# Reading a minibinder interface on a nucleotidyl transferase domain

The binder covers a surface of helices, strands and loops on a polymerase nucleotidyl transferase domain-containing protein from Gammaproteobacteria. Hydrophobic patches lie among charged side chains there, and the 63-residue minibinder meets them with its first and third helices.

Target sequence: MNAITSFLKQKRQKFLELAKIYGANNVRVFGSVARGEANVQSDVYFLVYMNTDDFGLLQRVALIQDLEALLGKKVDVATENSLHWYIRERVIKEAIPINKMNDCI

Starting binder: SMIRAYRRAIRFLLSRGEGFERLQRAMERAVRRMEAEGRLTEKGLQELAEILLSYLVPYRYLQ

The two are predicted to dock like this:
């Protein structure tokens, strides 16, 4: 099962609107949720696009905190440029837009 | 203040990864140095955050 995936699908629009408030768009998930391996202890990883990385530190933290409040789980948020170099290619390849998660079932 | 907000943000991000105590101490040392040199600015703290976060190995992602 994947209660995280079900919740993301059910509340998809709310997640997209929340990201937009912070100037983030192109909201994707990566990690165990994207790979279909998530369990009840899994952290949730979001990959987003933001217009200005240089001024996004406070926005990034606020978005993380709001996403955690919505999900009730640990969350992290990355942009393509903020991804650790060791995982960047893998993450971009595996990331799934949350607006397309239903299409994969 | 904006400086205080940036410091809280960095601490929050560091607390989510392995090595928090070591990186928090490194952050405190860097902030004191920046302050002594008159470089404690929002841009400086943003750059410090990027440096410190680069040392957080993404173990949680790889797990």
């Amino acid at each position: 099962m994947n209660a995280i995936t079900s919740f993301l699908k059910q509340k998809r629009q709310k997640f997209l609107e929340l990201a937009k408030i912070y100037g983030a768009n192109n909201v994707r998930v990566f990690g165990s949720v994207a790979r279909g391996e998530a369990n009840v202890q899994s952290d949730v990883y979001f990959l987003v696009y933001m217009n200005t990385d240089d001024f996004g530190l406070l926005q990034r933290v606020a978005l993380i905190q709001d996403l955690e409040a919505l999900l009730g789980k640990k969350v992290d948020v990355a942009t393509e440029n903020s991804l650790h170099w060791y995982i960047r290619e893998r993450v971009i390849k595996e990331a799934i837009p949350i607006n397309k998660m239903n299409d994969c079932i | 203040s904006m400086i205080r907000a940036y410091r809280r943000a960095i601490r929050f991000l560091l607390s989510r990864g392995e090595g928090f105590e070591r990186l928090q101490r490194a952050m405190e040392r860097a902030v004191r140095r920046m302050e002594a040199e008159g470089r404690l600015t929002e841009k400086g703290l943003q750059e410090l955050a990027e440096i410190l976060l680069s040392y957080l190995v993404p173990y949680r992602y790889l797990q």

Every structure and binding outcome here comes from prediction, with nothing measured. Mutations are always in the binder, and each mutant is compared with the baseline, the best design so far.

## Helix 1 and the end of helix 3

We begin with Ile10Asn + Tyr61Leu. Ile10 rests on target Leu57, while Tyr61 fills a pocket of target Phe30, Gly31, Ile87, Arg90, Val91 and Glu94, hydrogen bonding to the last. The thing to know about this pair is that it greatly weakens the predicted interaction. No reliable pose emerges, and either lost anchor could be responsible.

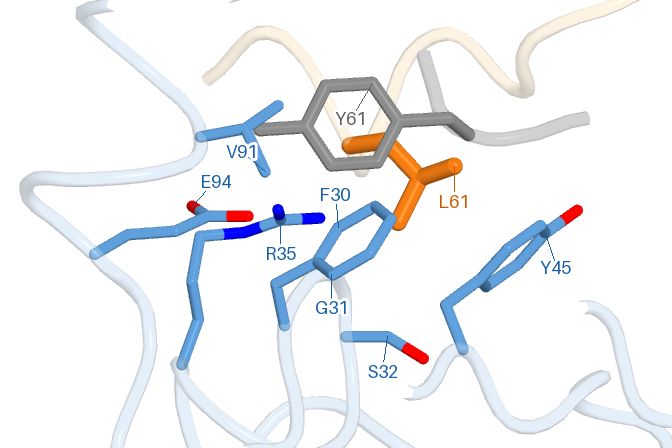
Tyr61Leu near target Phe30, Val91 and Glu94, with the old side chain gray, the new one orange and target residues blue. Here and below, any dashes link polar atoms that lie close in one sampled model; only those that persist from model to model count as bonds in the text.

Tyr6Glu + Ala9Ser changes residues that lie against target Leu57, with Tyr6 also reaching Leu58 and Ala9 reaching Val61. Introducing them decreases predicted affinity. The binder cannot be placed confidently, perhaps because polar groups suit this greasy patch poorly.

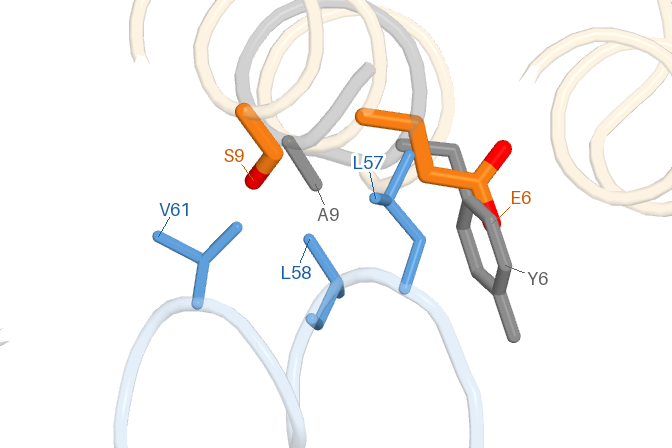
Tyr6Glu + Ala9Ser beside target Leu57, Leu58 and Val61.

Leu53Met + Tyr61His alters a leucine that grazes target Arg60, along with the pocket tyrosine. This mutant is predicted to lose much of its affinity, and its pose is uncertain. Histidine keeps a ring but is shorter and more polar, so it may fill the pocket badly.

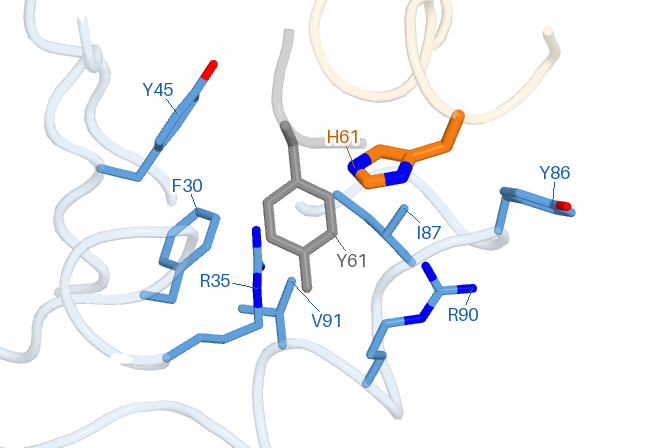
Tyr61His, laid onto the baseline's pose, near target Phe30, Ile87 and Val91.

Ala9Glu + Leu62Ile changes the alanine facing target Leu57 and Val61 and the leucine lying on target Tyr86 and Ile87. The modelled interaction becomes much weaker. With no dependable pose, we cannot separate the added charge from the altered shape.

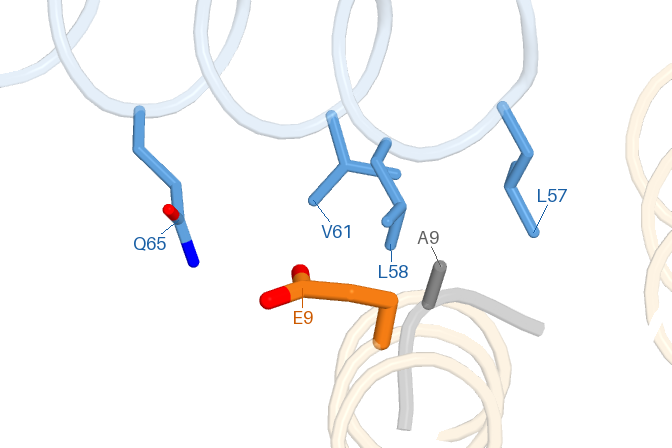
Ala9Glu near target Leu57, Leu58 and Val61.

Met2Ser + Ala9Pro replaces that alanine and a methionine that just brushes target Leu58. Introducing the pair sharply lowers predicted affinity and leaves the placement unresolved. Proline lacks the backbone NH that a helix relies on, so it may distort helix 1.

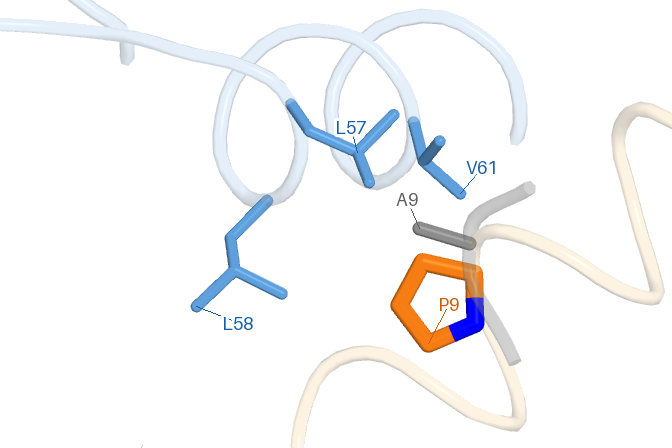
Ala9Pro beside target Leu57, Leu58 and Val61.

In Ala5Leu + Leu13Lys, the original residues touch target Leu58 and Val61, respectively. The mutant loses a great deal of computed affinity. No convincing complex forms; crowding at position 5 and a charge against hydrophobic surface at 13 are both plausible causes.

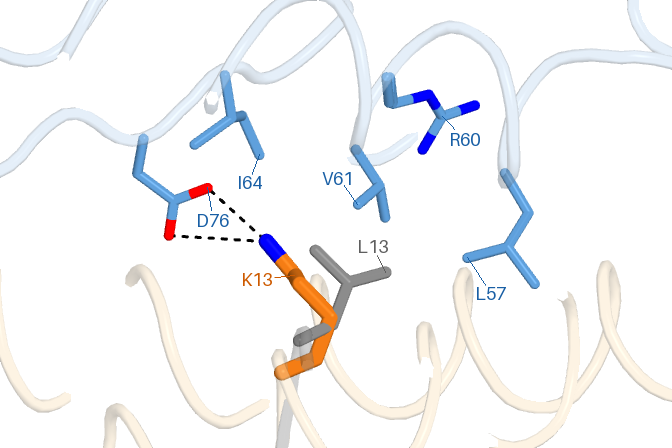
Leu13Lys near target Arg60, Val61 and Ile64.

Tyr61Asn changes only the tyrosine that spans the pocket from target Phe30 to Glu94. By itself, it greatly weakens the predicted interaction, and the pose becomes unreliable. Asparagine can hydrogen bond, but probably offers too little reach and nonpolar surface to replace the ring.

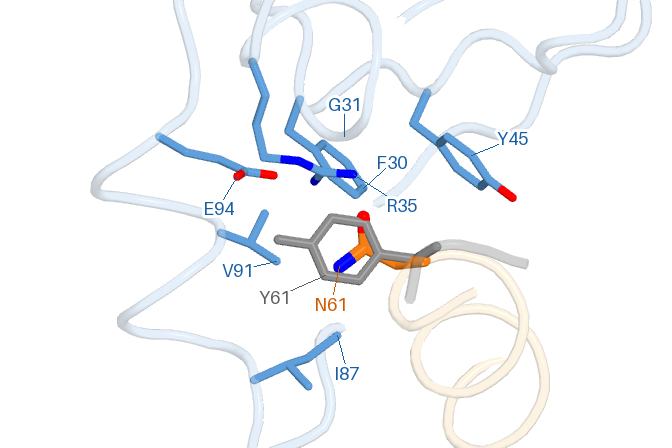
Tyr61Asn among target Phe30, Ile87, Val91 and Glu94.

Leu62Ile now appears alone, at the contact with target Tyr86 and Ile87. Introducing it decreases expected affinity, again without a trustworthy pose. Isoleucine is equally hydrophobic but branches next to the backbone, which suggests that shape matters here.

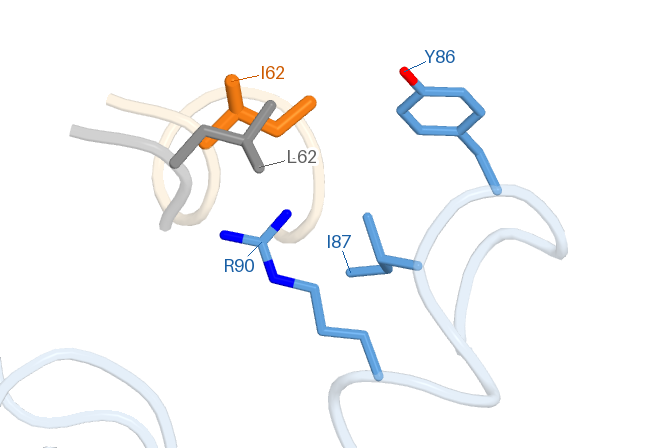
Leu62Ile beside target Tyr86, Ile87 and Arg90.

Arg16Tyr + Tyr61Phe changes the pocket tyrosine and an arginine that forms a salt bridge with target Glu68 and hydrogen bonds to the target's Val75 backbone. The mutant suffers a large predicted loss and has no settled pose. Phenylalanine lacks the hydroxyl for target Glu94, but losing the arginine's charge could matter as much.

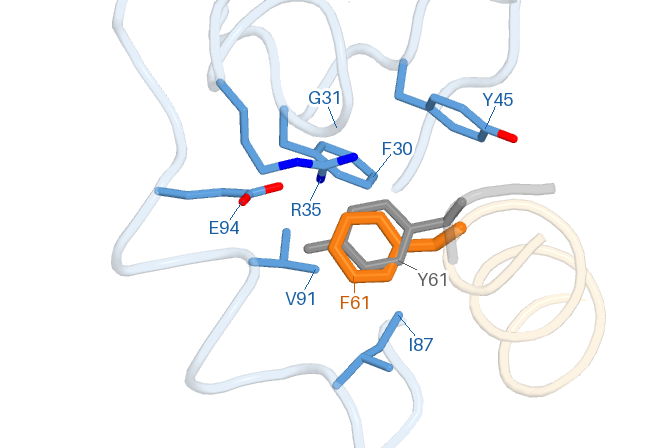
Tyr61Phe near target Phe30, Val91 and Glu94.

Leu13Trp + Ser54His replaces a leucine on target Val61 and a serine that skims target His84. Together they weaken the modelled interaction severely. The placement is too uncertain to read, though either larger side chain might crowd the interface.

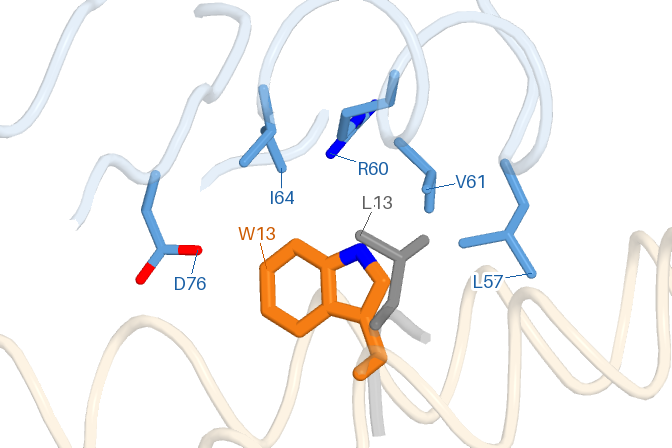
Leu13Trp near target Leu57, Val61 and Ile64.

## Helix 3 and the surface from target Asp76 to Ile87

Phe20Asn + Pro58Tyr changes a loop residue with no lasting target contact and a proline that sits on target His84 and Ile87. Introducing them increases predicted affinity, and both enter the baseline. Tyr58 keeps the proline's partners and adds target Tyr86. Elsewhere, binder Glu50 pairs with target Arg60, binder Val57 meets target Asp76, and binder Arg60 settles against target Tyr45. The broader ring and a more regular helix may explain the gain, although Asn20 could contribute indirectly.

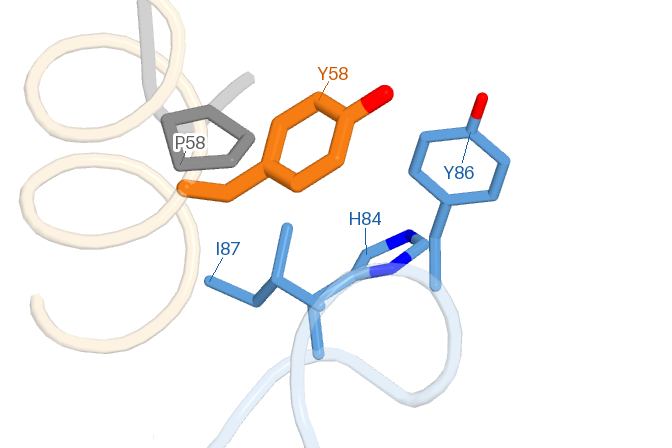
Pro58Tyr against target His84, Tyr86 and Ile87.

Arg60Leu replaces a binder arginine that now forms salt bridges with target Asp43 and Asp76, and both touches target Tyr45 and hydrogen bonds to it through the backbone. This mutant loses predicted affinity. Leucine keeps only the packing on Tyr45, and the new contacts of binder Glu50 and Val57 also disappear. The acidic patch apparently prefers a positive charge.

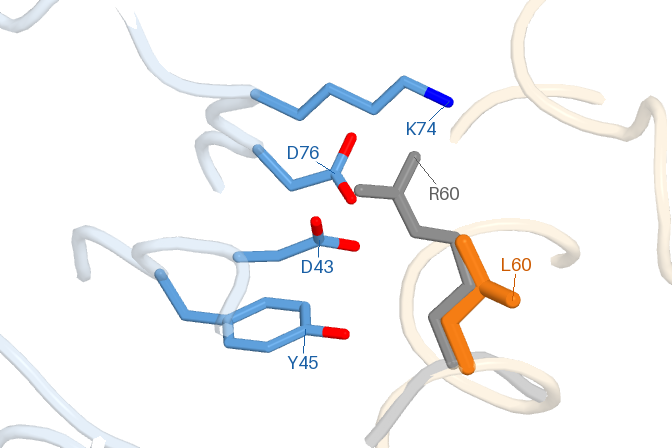
Arg60Leu near target Asp43, Tyr45 and Asp76.

Next is Arg16Phe + Leu53Trp. In this baseline, Arg16 engages target Glu68, Asp76 and the Val75 backbone, while Leu53 leans on target Arg60. The pair greatly weakens the computed interaction. Trp53 reaches widely, touching target Phe55, Arg60, Val77, Ala78 and Ser82 and hydrogen bonding to Asp76 and the Val77 backbone. Phe16, however, merely rests on target Lys74, and binder Glu50, Val57 and Arg60 lose contacts. The tryptophan's reach probably cannot repay the lost polar network, and may help disrupt it.

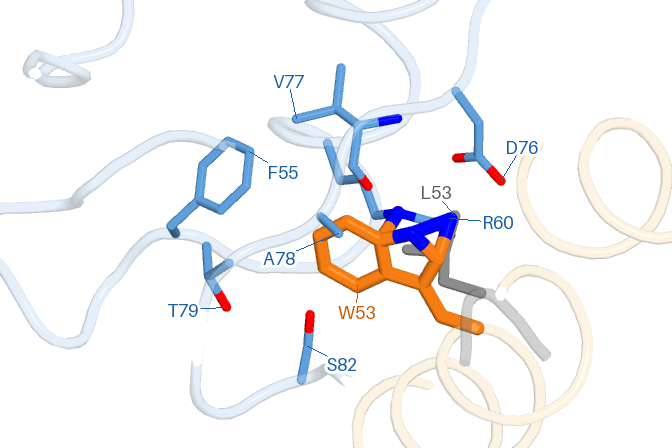
Leu53Trp among target Phe55, Arg60, Asp76 and Val77.

## The target's Leu57 helix and Phe30 pocket

Phe12His + Tyr61Lys changes the pocket tyrosine and a phenylalanine spread over target Val61, Ile64 and Gln65. Introducing both cuts predicted affinity steeply, leaving no credible pose. Lysine could in principle pair with target Glu94, but like the other replacements it cannot supply both ring and hydroxyl.

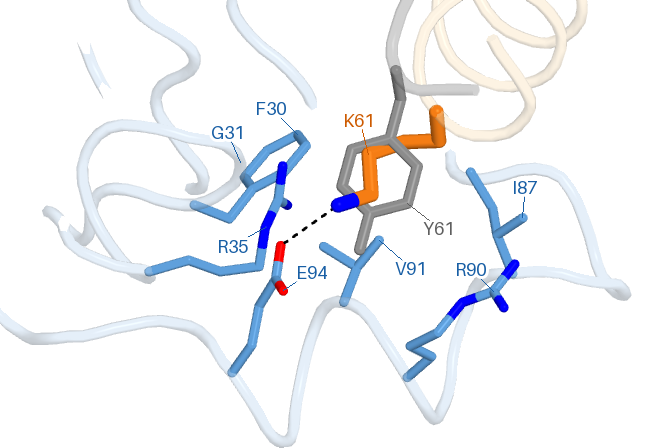
Tyr61Lys near target Phe30, Arg90 and Glu94.

Leu13Ile + Ala49Arg alters residues touching target Val61 and Leu57, respectively. The mutant is expected to bind far more weakly, and its position is unclear. Arginine may sit badly on the target's leucine, or isoleucine may fit less well at 13.

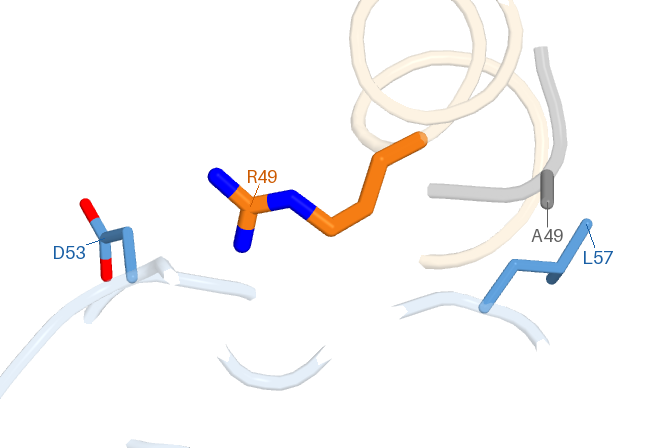
Ala49Arg beside target Asp53 and Leu57.

Val57Ala trims a binder valine nestled against target Phe30, Asp76 and Ala78. This small change greatly weakens the predicted interaction. Alanine only grazes target Ile87. Binder Ile10 and Tyr55 find contacts on target Leu57 and His84, but the salt bridges from binder Glu50 to target Arg60 and from binder Arg60 to target Asp76 break. The valine likely seats helix 3 for its neighbors.

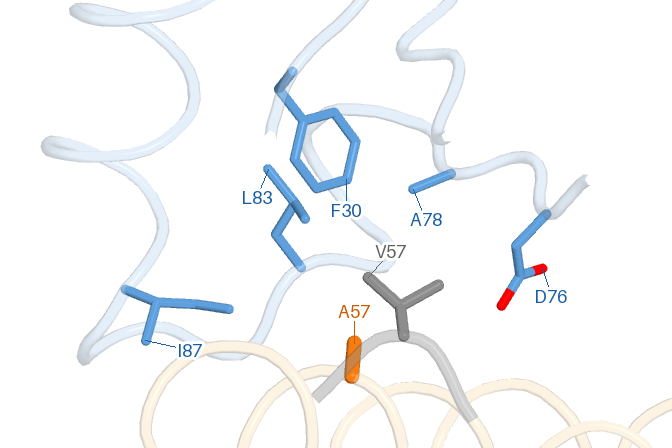
Val57Ala near target Phe30, Asp76, Ala78 and Ile87.

Ala9Glu + Val57Leu changes the same valine and the alanine now touching target Val61. Introducing the pair strongly decreases modelled affinity. Leu57 in the binder keeps target Phe30 and Asp76 but trades Ala78 for Tyr45. Glu9 lies against target Leu58 and Val61, binder Ile10 regains target Leu57, and binder Phe12 slips off target Ile64. A charge on hydrophobic surface, an oversized leucine, or both may be the cause.

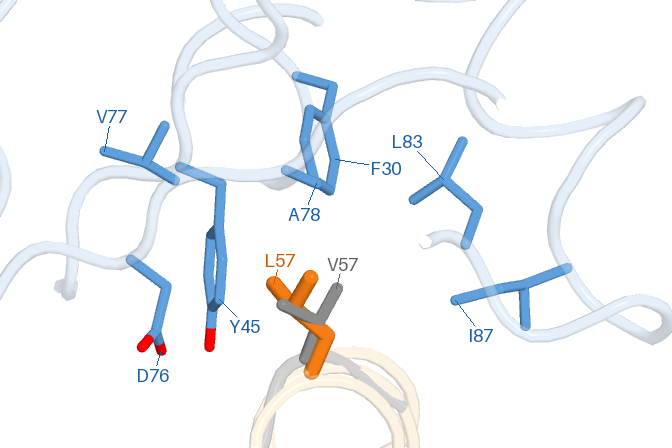
Val57Leu near target Phe30, Tyr45, Asp76 and Ala78.

## The middle of helix 3

Ser54Gln lengthens a side chain that, in this baseline, hydrogen bonds to the backbone of target Ser82. The mutant gains predicted affinity and becomes the baseline. Glutamine keeps that bond and also lies against target His84, which probably explains the gain. Binder Glu50 loses its salt bridge with target Arg60, so that pairing appears dispensable.

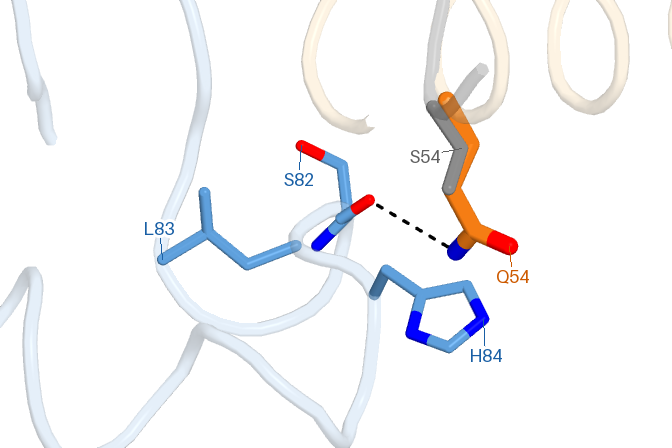
Ser54Gln beside target Ser82, Leu83 and His84.

Ala49Leu + Leu56Ser changes an alanine on target Leu57 and a leucine in only faint contact with target Asp76. Together they strengthen the predicted interaction, and both are kept. Leu49 stays on target Leu57, Ser56 hydrogen bonds to target Asp76, and binder Leu53 now reaches target Leu57 and Val61. Each new side chain seems to match its partner's chemistry, though neither is tried alone.

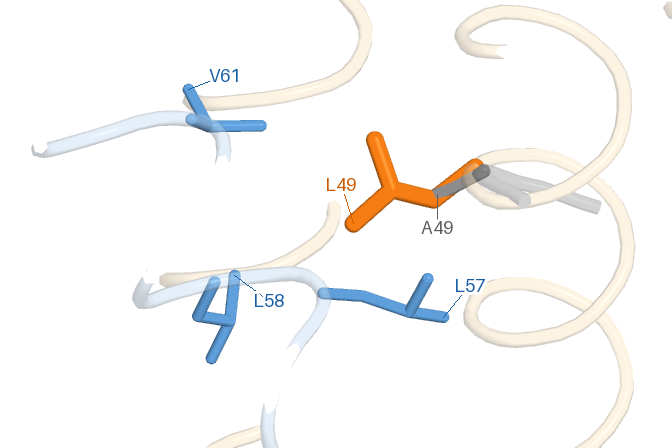
Ala49Leu near target Leu57, Leu58 and Val61.

## The whole interface

The best design carries Phe20Asn + Ala49Leu + Ser54Gln + Leu56Ser + Pro58Tyr. It is predicted to bind far better than the starting design, with a confidently modelled interface.

Final binder: SMIRAYRRAIRFLLSRGEGNERLQRAMERAVRRMEAEGRLTEKGLQELLEILLQYSVYYRYLQ

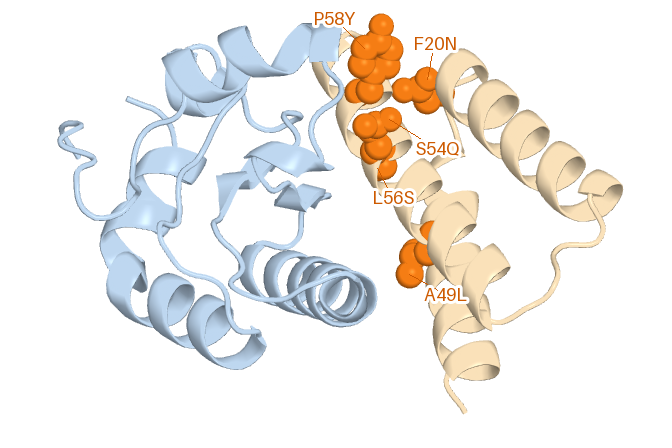
The final complex, with the target pale blue, the binder pale orange and side chains that differ from the start as orange spheres.

The predictions favor a hydrophobic fit along helix 3. Single mutations support keeping tyrosine at binder position 61 in the target's Phe30 pocket, valine at 57 beside it, and leucine at 62 on target Tyr86 and Ile87. Tyrosine at 58 also appears to suit the target's His84 to Ile87 stretch.

They also favor polar partners for the target's polar groups: binder Arg60 for Asp43 and Asp76, and binder Gln54 for the Ser82 backbone and His84. On evidence from paired mutations only, binder Arg16 suits target Glu68 and Asp76, and binder Ser56 suits target Asp76.

Against the target's Leu57, Leu58, Val61 and Ile64, the favored face is nonpolar, with binder Ala5, Tyr6, Ala9, Phe12, Leu13, Leu49 and Leu53, although these too are changed only in pairs. The predictions argue against putting charge or proline on that face, removing the interface arginines, shrinking binder Val57 or replacing binder Tyr61.